# Side-chain swaps in a minibinder against a DUF2383 protein

The target is a DUF2383 domain-containing protein from Flavobacteriaceae.

Target sequence: MSNYTEEITDKLNDIIEKNIDAQKGFEKAAENADSNGLKNYFKEKATERQKFTHDLKQEVNYMGEDAEDSGSLTGTAHRTWMDVKALFSAADDESMLEESIRGEKSAVEEYREVLKHDLPIATVKILEEQLLKIEDGLLEIKTLEDLVD

Starting binder sequence: NAEDDAFFSIVRASIRYMRRGMEPKRALRAAAEQAIAEGNDENREVGRLLLEELDKDPADEWASAEEFRRRVLEMFKRVRRRLRQ

Predicted structure:
Amino acid sequence: MSNYTEEITDKLNDIIEKNIDAQKGFEKAAENADSNGLKNYFKEKATERQKFTHDLKQEVNYMGEDAEDSGSLTGTAHRTWMDVKALFSAADDESMLEESIRGEKSAVEEYREVLKHDLPIATVKILEEQLLKIEDGLLEIKTLEDLVD
Amino acid sequence: NAEDDAFFSIVRASIRYMRRGMEPKRALRAAAEQAIAEGNDENREVGRLLLEELDKDPADEWASAEEFRRRVLEMFKRVRRRLRQ
């Protein structure tokens, strides 16, 4: 096992762990949001993160490594992109949008950082596709934030 | 509220068109037309007013997602004022 493969799978597992946490965060945001449009947005984002996790686990397993199966509970955690505790206690849709935007910006930065490394072609394609979807969602939610009176 | 929900629905449709390669201003026009054709009463009203605002916009194209966001927000602010009068 080369140091290269181990480094790549470690980075992918960090992203998997954070996507699992983001899924939990979006599920809670969907429960708590007042706006129907925002509820639907958050439900779709939770489903999207579940699919991101699935696709990335397949990549890690294809490389002959064990994929991360859970969020940040095991002591291997880095800071999560989205503060799930803050979403539980958000007082209104505006506060929830602000936390979600912060988390999504962090996710974009981490995807971009991983993409700076020398990665297999298949891994690059998956990460770039996921990054584009995160960026699209960020554009949507920033636009909604500016509209909320 | 229903006008914000309608607007968000149109923005999301626009972004799906843009992902398929459509130019951003054209994408917003297509999404507004879809809202008129397929949407509820509020979506149809918002869509119609957005088309009027798009016709007033002098640019042939919008160059970026940042320009899309800025112009869409300004157009919706004008649509919101019209709906509330």

However plausible they look, all structures and binding effects here are computed, not measured.

## The two helices facing the target

Round 1. R16P in the binder, compared with the starting design, produces looser predicted binding. R16 has no lasting contact with the target, yet the variant cannot be placed reliably. Proline lacks a backbone NH and probably distorts helix 1, where it sits. The starting design remains the current lead.

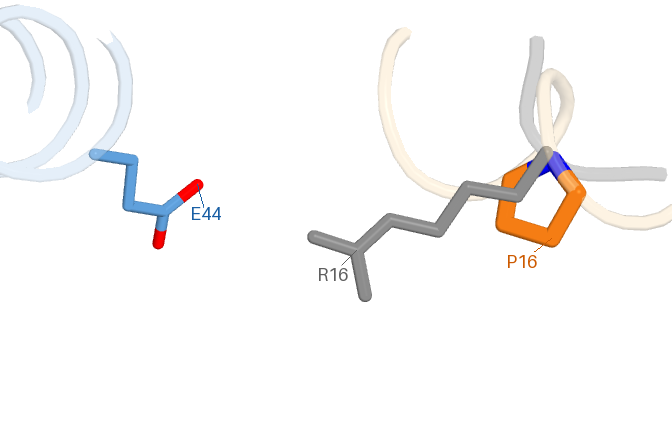
R16P overlaid on the earlier pose near target E44, with the old side chain gray, the new one orange and target residues blue. Throughout, dashed lines are the polar contacts of just the one model drawn; the text goes by what most predictions agree on, which may be fewer bonds.

Round 2. I15Y seems to help predicted binding greatly. On helix 1, isoleucine rests against target D136, L139 and E140. Tyrosine trades D136 for T143 and hydrogen bonds to both T143 and the L139 backbone, while binder F8 shifts toward target S35, L147 and V148. A ring with a polar tip plausibly suits this partly polar patch. The swap is kept.

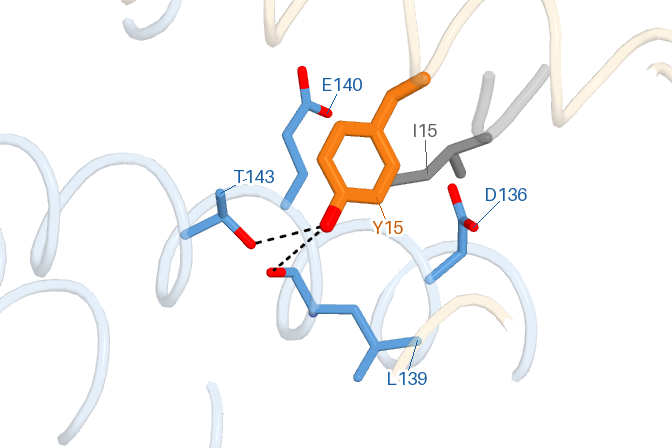
I15Y with target D136, L139, E140 and T143.

Round 3. What R84K produces in the model is essentially unaltered binding. R84, near the end of helix 4, forms a salt bridge with target D149, whereas lysine finds no regular partner. The current lead stands.

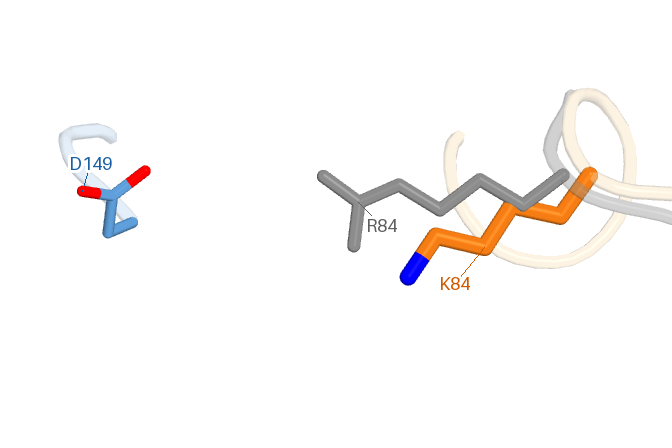
R84K with target D149.

Round 4. R84M, compared with the current lead, gives roughly equivalent predicted binding. The bridge to target D149 goes again, now along with the charge, while binder D5 and F8 pick up target N36 and G37, respectively. Both swaps suggest the bridge is dispensable. R84 stays.

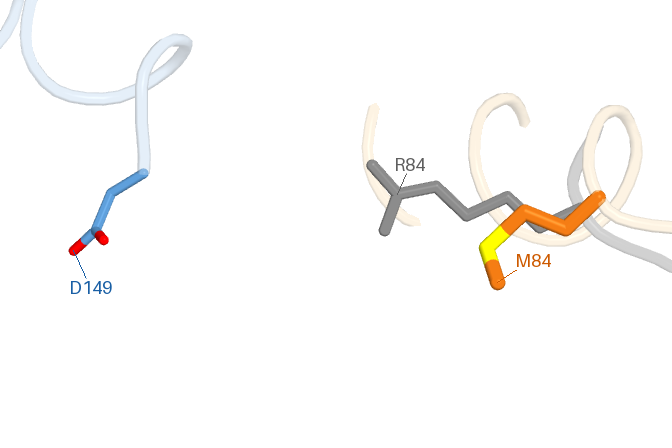
R84M with target D149.

Round 5. F8I appears to help modelled binding. On helix 1, phenylalanine spreads over target S35, L38, L144, L147 and V148, while isoleucine covers G37, L38 and L144. The compact, branched side chain may fit better beside the leucines, despite its smaller reach. I8 joins the current lead.

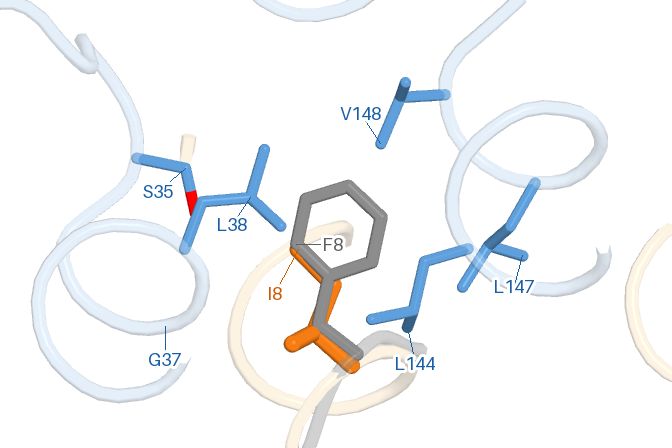
F8I with target S35, G37, L38, L144, L147 and V148.

Round 6. What R12K produces is weaker predicted binding. At this helix 1 position, both side chains lie against target Y41 and form a salt bridge with E44, so the contacts do not explain the drop. The current lead is unchanged.

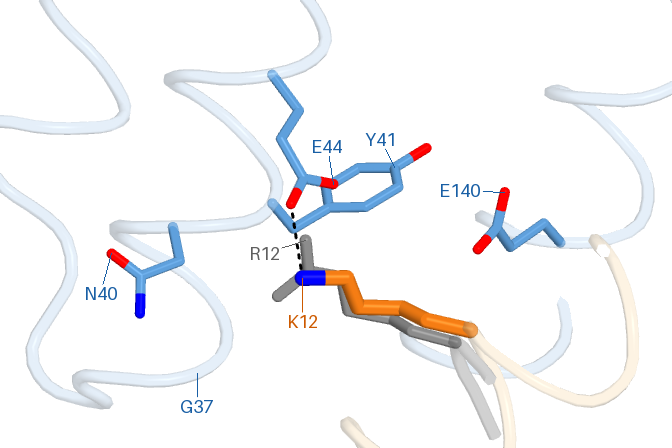
R12K with target Y41, E44 and their neighbours.

Round 7. L73K, set against the current lead, gives tighter computed binding. On helix 4, leucine touches target D146 and L147, and lysine only D146. Binder V72 replaces F7 against target L147, and binder R69 gains contact with target K142. The benefit may come from this resettling, since K73 forms no salt bridge. The swap carries forward.

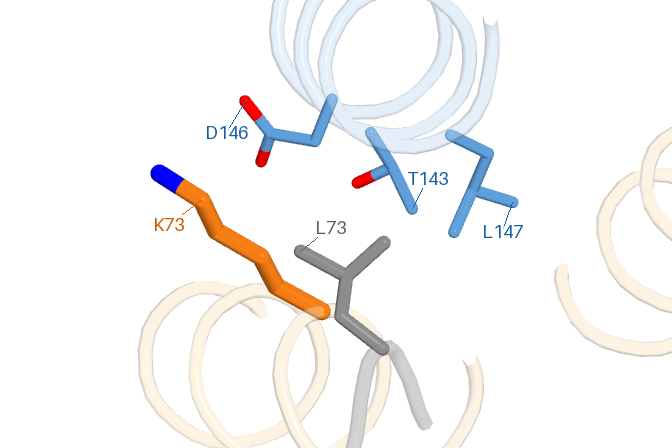
L73K with target T143, D146 and L147.

## Around the target's L38 and C-terminal end

Round 8. D4Y and R12K together seem to help predicted binding. Early in helix 1, D4 only grazes target L147, V148 and D149. Tyrosine settles against target S35, L38, L147 and V148 and hydrogen bonds to the L144 backbone. Binder K12 retains the arginine's contacts with target Y41 and E44. Because R12K alone fares worse in round 6, the likely source of the gain is tyrosine covering this largely hydrophobic patch. Both swaps are kept.

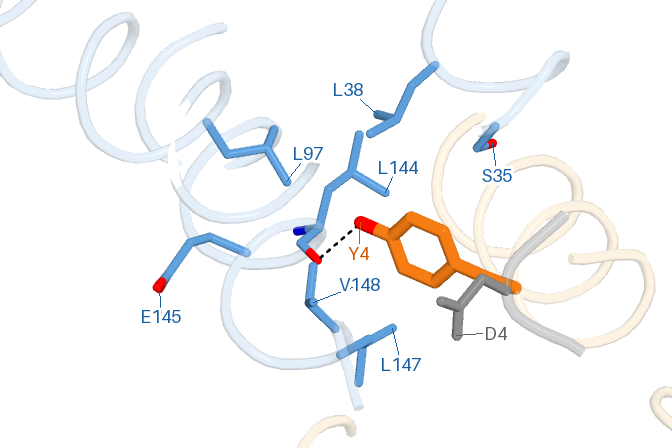
D4Y with target S35, L38, L144, L147 and V148.

Round 9. What I8F produces is weaker modelled binding. The restored ring leaves target G37 and reaches S35, L147 and V148 again, while binder Y4 loses target S35 and its hydrogen bond to L144. The two rings may compete for space, although isoleucine is also preferred without Y4 in round 5. I8 stays.

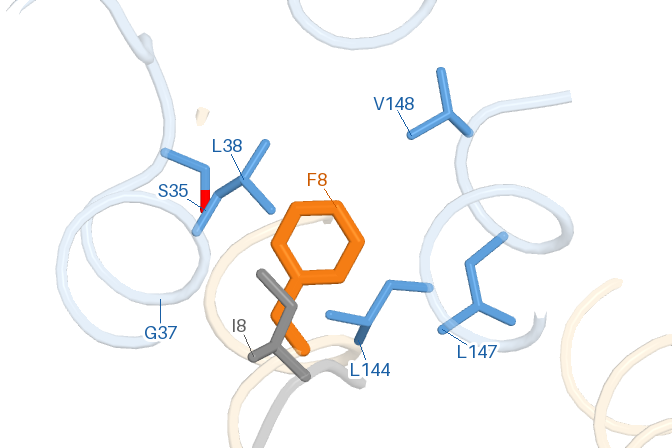
I8F with target S35, G37, L38, L144, L147 and V148.

Round 10. K73Y, compared with the current lead, gives about equivalent predicted binding. Either side chain leans on target D146. Neutral tyrosine matching lysine suggests that positive charge is not what matters here. K73 remains.

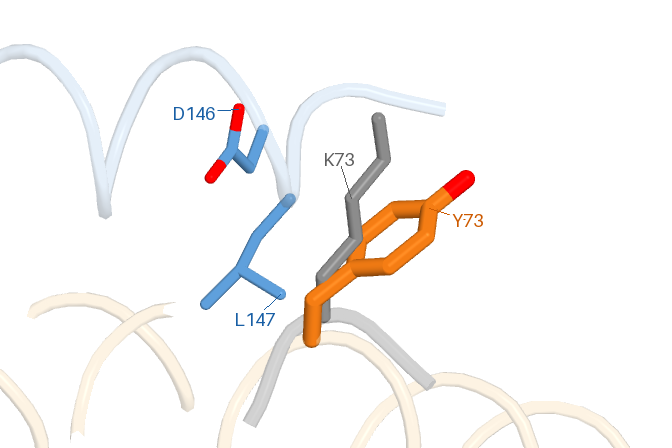
K73Y with target D146 and L147.

Round 11. Y4G seems to hurt computed binding. Glycine gives up the tyrosine's packing against target S35, L38, L147 and V148 and its bond to the L144 backbone, and binder F7 loses target L147. This supports a real role for the tyrosine, though glycine may also loosen the helix. Y4 is retained.

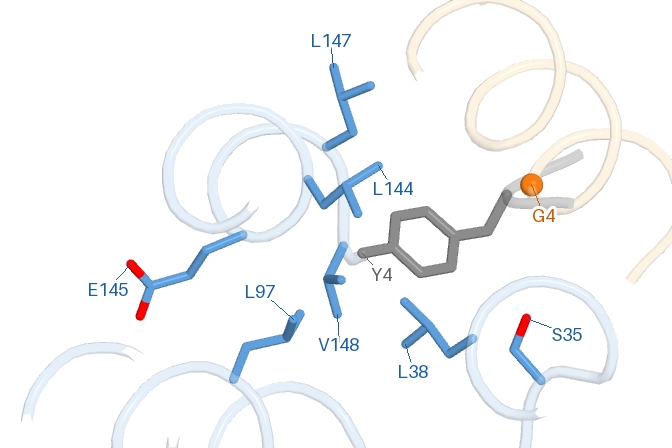
Y4G with target S35, L38, L144, L147 and V148.

## The target helix from D136 to D146, and the flanking rims

Round 12. What R69V produces is much weaker predicted binding. From helix 4, arginine lies along target K142 and T143 and forms a salt bridge with D146, despite the nearby positive charge of K142. Valine hardly reaches T143 or D146, and binder V72 loses target L147. Length and charge probably both count. R69 stays.

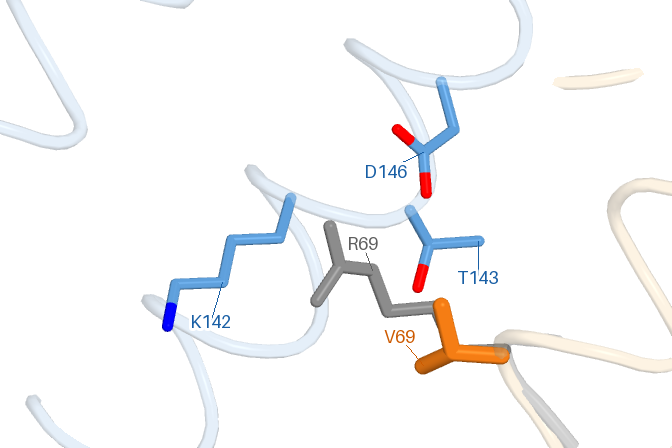
R69V with target K142, T143 and D146.

Round 13. Y15K, compared with the current lead, gives far looser predicted binding. Tyrosine fits against target L139, E140 and T143 with its hydrogen bonds, whereas the lysine variant has no dependable binding arrangement. Partly burying a charge here may be costly, even beside acidic E140. The swap is dropped.

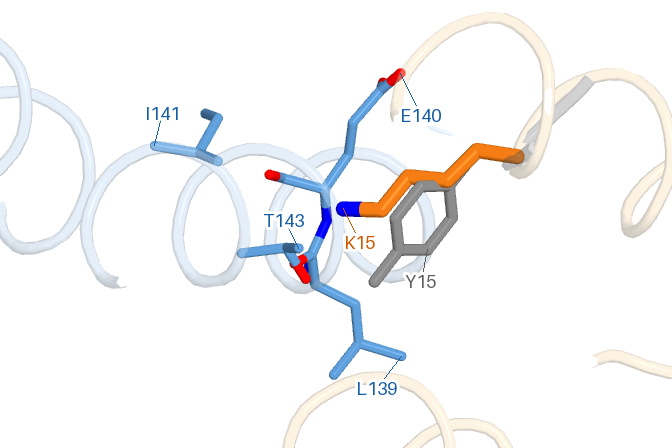
Y15K overlaid on the earlier pose, with target L139, E140, I141 and T143.

Round 14. D5Y appears to hurt modelled binding. On helix 1, aspartate hydrogen bonds to target S35 and the G37 backbone, while tyrosine merely rests on G37. Binder Y4 also loses target S35, and binder R19 its salt bridge to target E140. This rim seems to prefer a short hydrogen-bond acceptor to a ring. D5 remains.

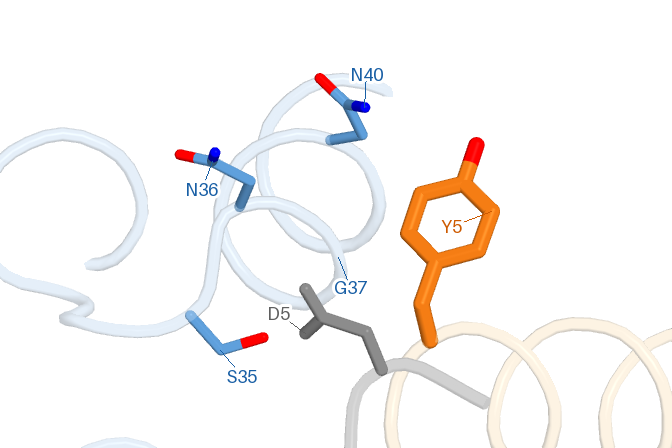
D5Y with target S35, N36, G37 and N40.

Round 15. What E66N produces is practically unaltered predicted binding. Both side chains only brush target L139 from helix 4, which may be why removing the charge matters little. The current lead keeps E66.

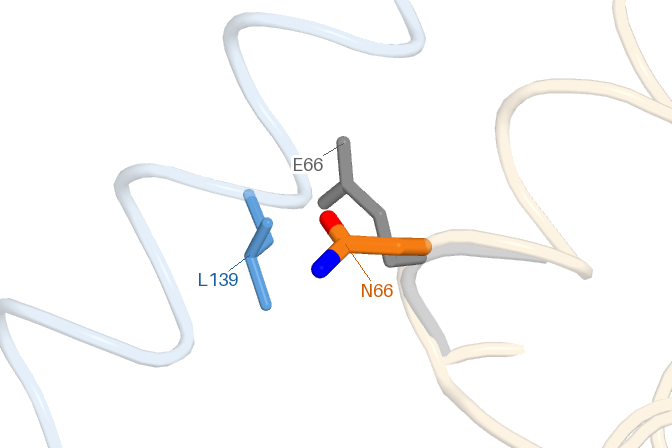
E66N with target L139.

Round 16. Y15V with R69K, compared with the current lead, gives roughly equivalent computed binding. Valine loses the tyrosine's hydrogen bonds and sits against target D136, L139 and E140. Lysine preserves the packing on target K142 and T143 and the bridge to D146. Among other shifts, binder V11 and A65 gain target E140 and L139, respectively, while binder R19 loses its bridge to E140. Repacking may offset the lost bonds, but neither swap is tested alone. Neither is kept.

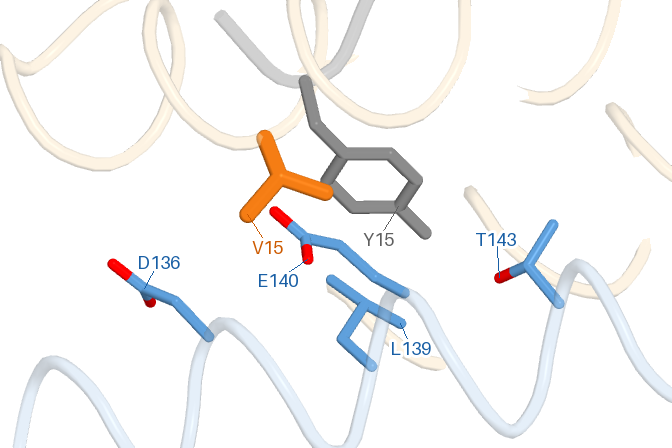
Y15V with target D136, L139, E140 and T143.

Round 17. N1R with R69E seems to hurt predicted binding severely. N1, at the binder's tip, has no consistent target partner, while R69 pairs with target D146. The variant yields no trustworthy complex. Repulsion between the new glutamate and D146 is a reasonable suspect, though the swaps are not separated. Both are dropped.

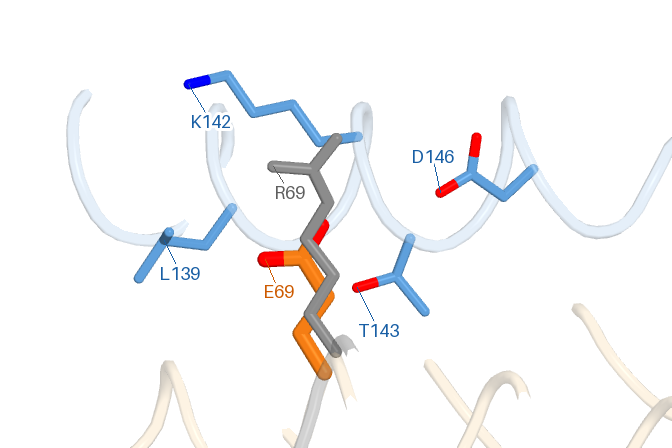
R69E with target L139, K142, T143 and D146.

Round 18. What R19Y produces is nearly unaltered modelled binding. On helix 1, arginine forms a salt bridge with target E140 but also sits near the target's positive K45. Tyrosine only skims target K133 and D136. Losing an attraction and a repulsion together may even out. R19 stays.

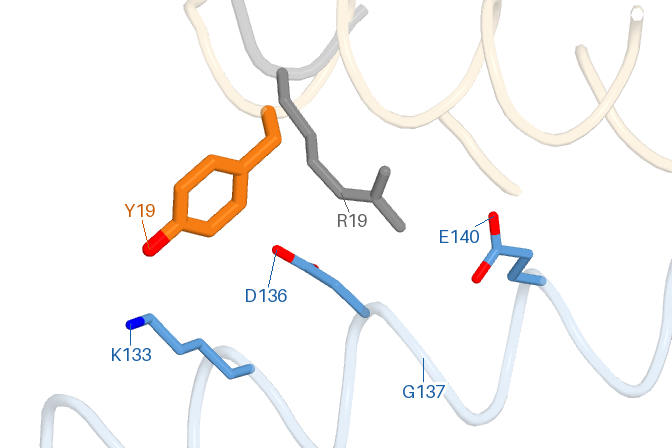
R19Y with target K133, D136, G137 and E140.

## The interface as a whole

The best design is the lead from round 8, carrying D4Y, F8I, R12K, I15Y and L73K. It is predicted to bind far better than the start.

Final binder sequence: NAEYDAFISIVKASYRYMRRGMEPKRALRAAAEQAIAEGNDENREVGRLLLEELDKDPADEWASAEEFRRRVKEMFKRVRRRLRQ

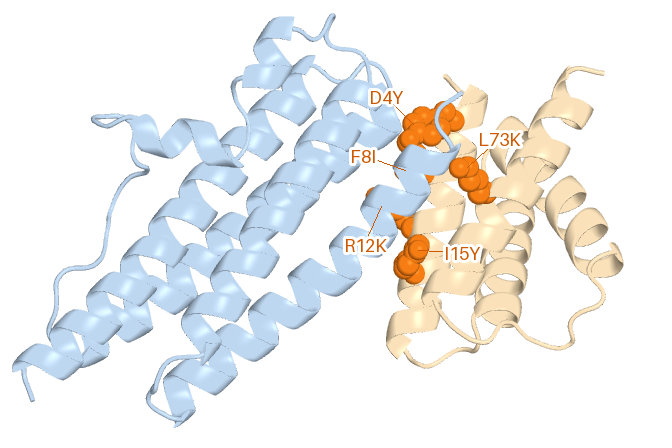
The final complex, with the target pale blue, the binder pale orange and side chains that differ from the start as orange spheres.

On binder helix 1, the predictions favor tyrosine at 4 and compact, hydrophobic isoleucine at 8 over the patch around target L38, L144 and L147, with aspartate at 5 bonding to target S35 and G37. At binder position 15 they strongly favor tyrosine over isoleucine or lysine, although valine is tolerated when paired with K69. At binder position 12, facing target Y41 and E44, arginine beats lysine in the only direct comparison, even though the best design carries lysine.

On helix 4, they favor a long, positive side chain at 69 that reaches target D146. Binder position 73 does better with lysine than leucine, and tyrosine serves about as well as lysine. Binder positions 19, 66 and 84 tolerate the swaps tried.

The predictions argue against proline at binder position 16, glycine at 4, the bulky rings tried at 5 and 8, lysine at 15, and a short or, probably, acidic side chain at 69.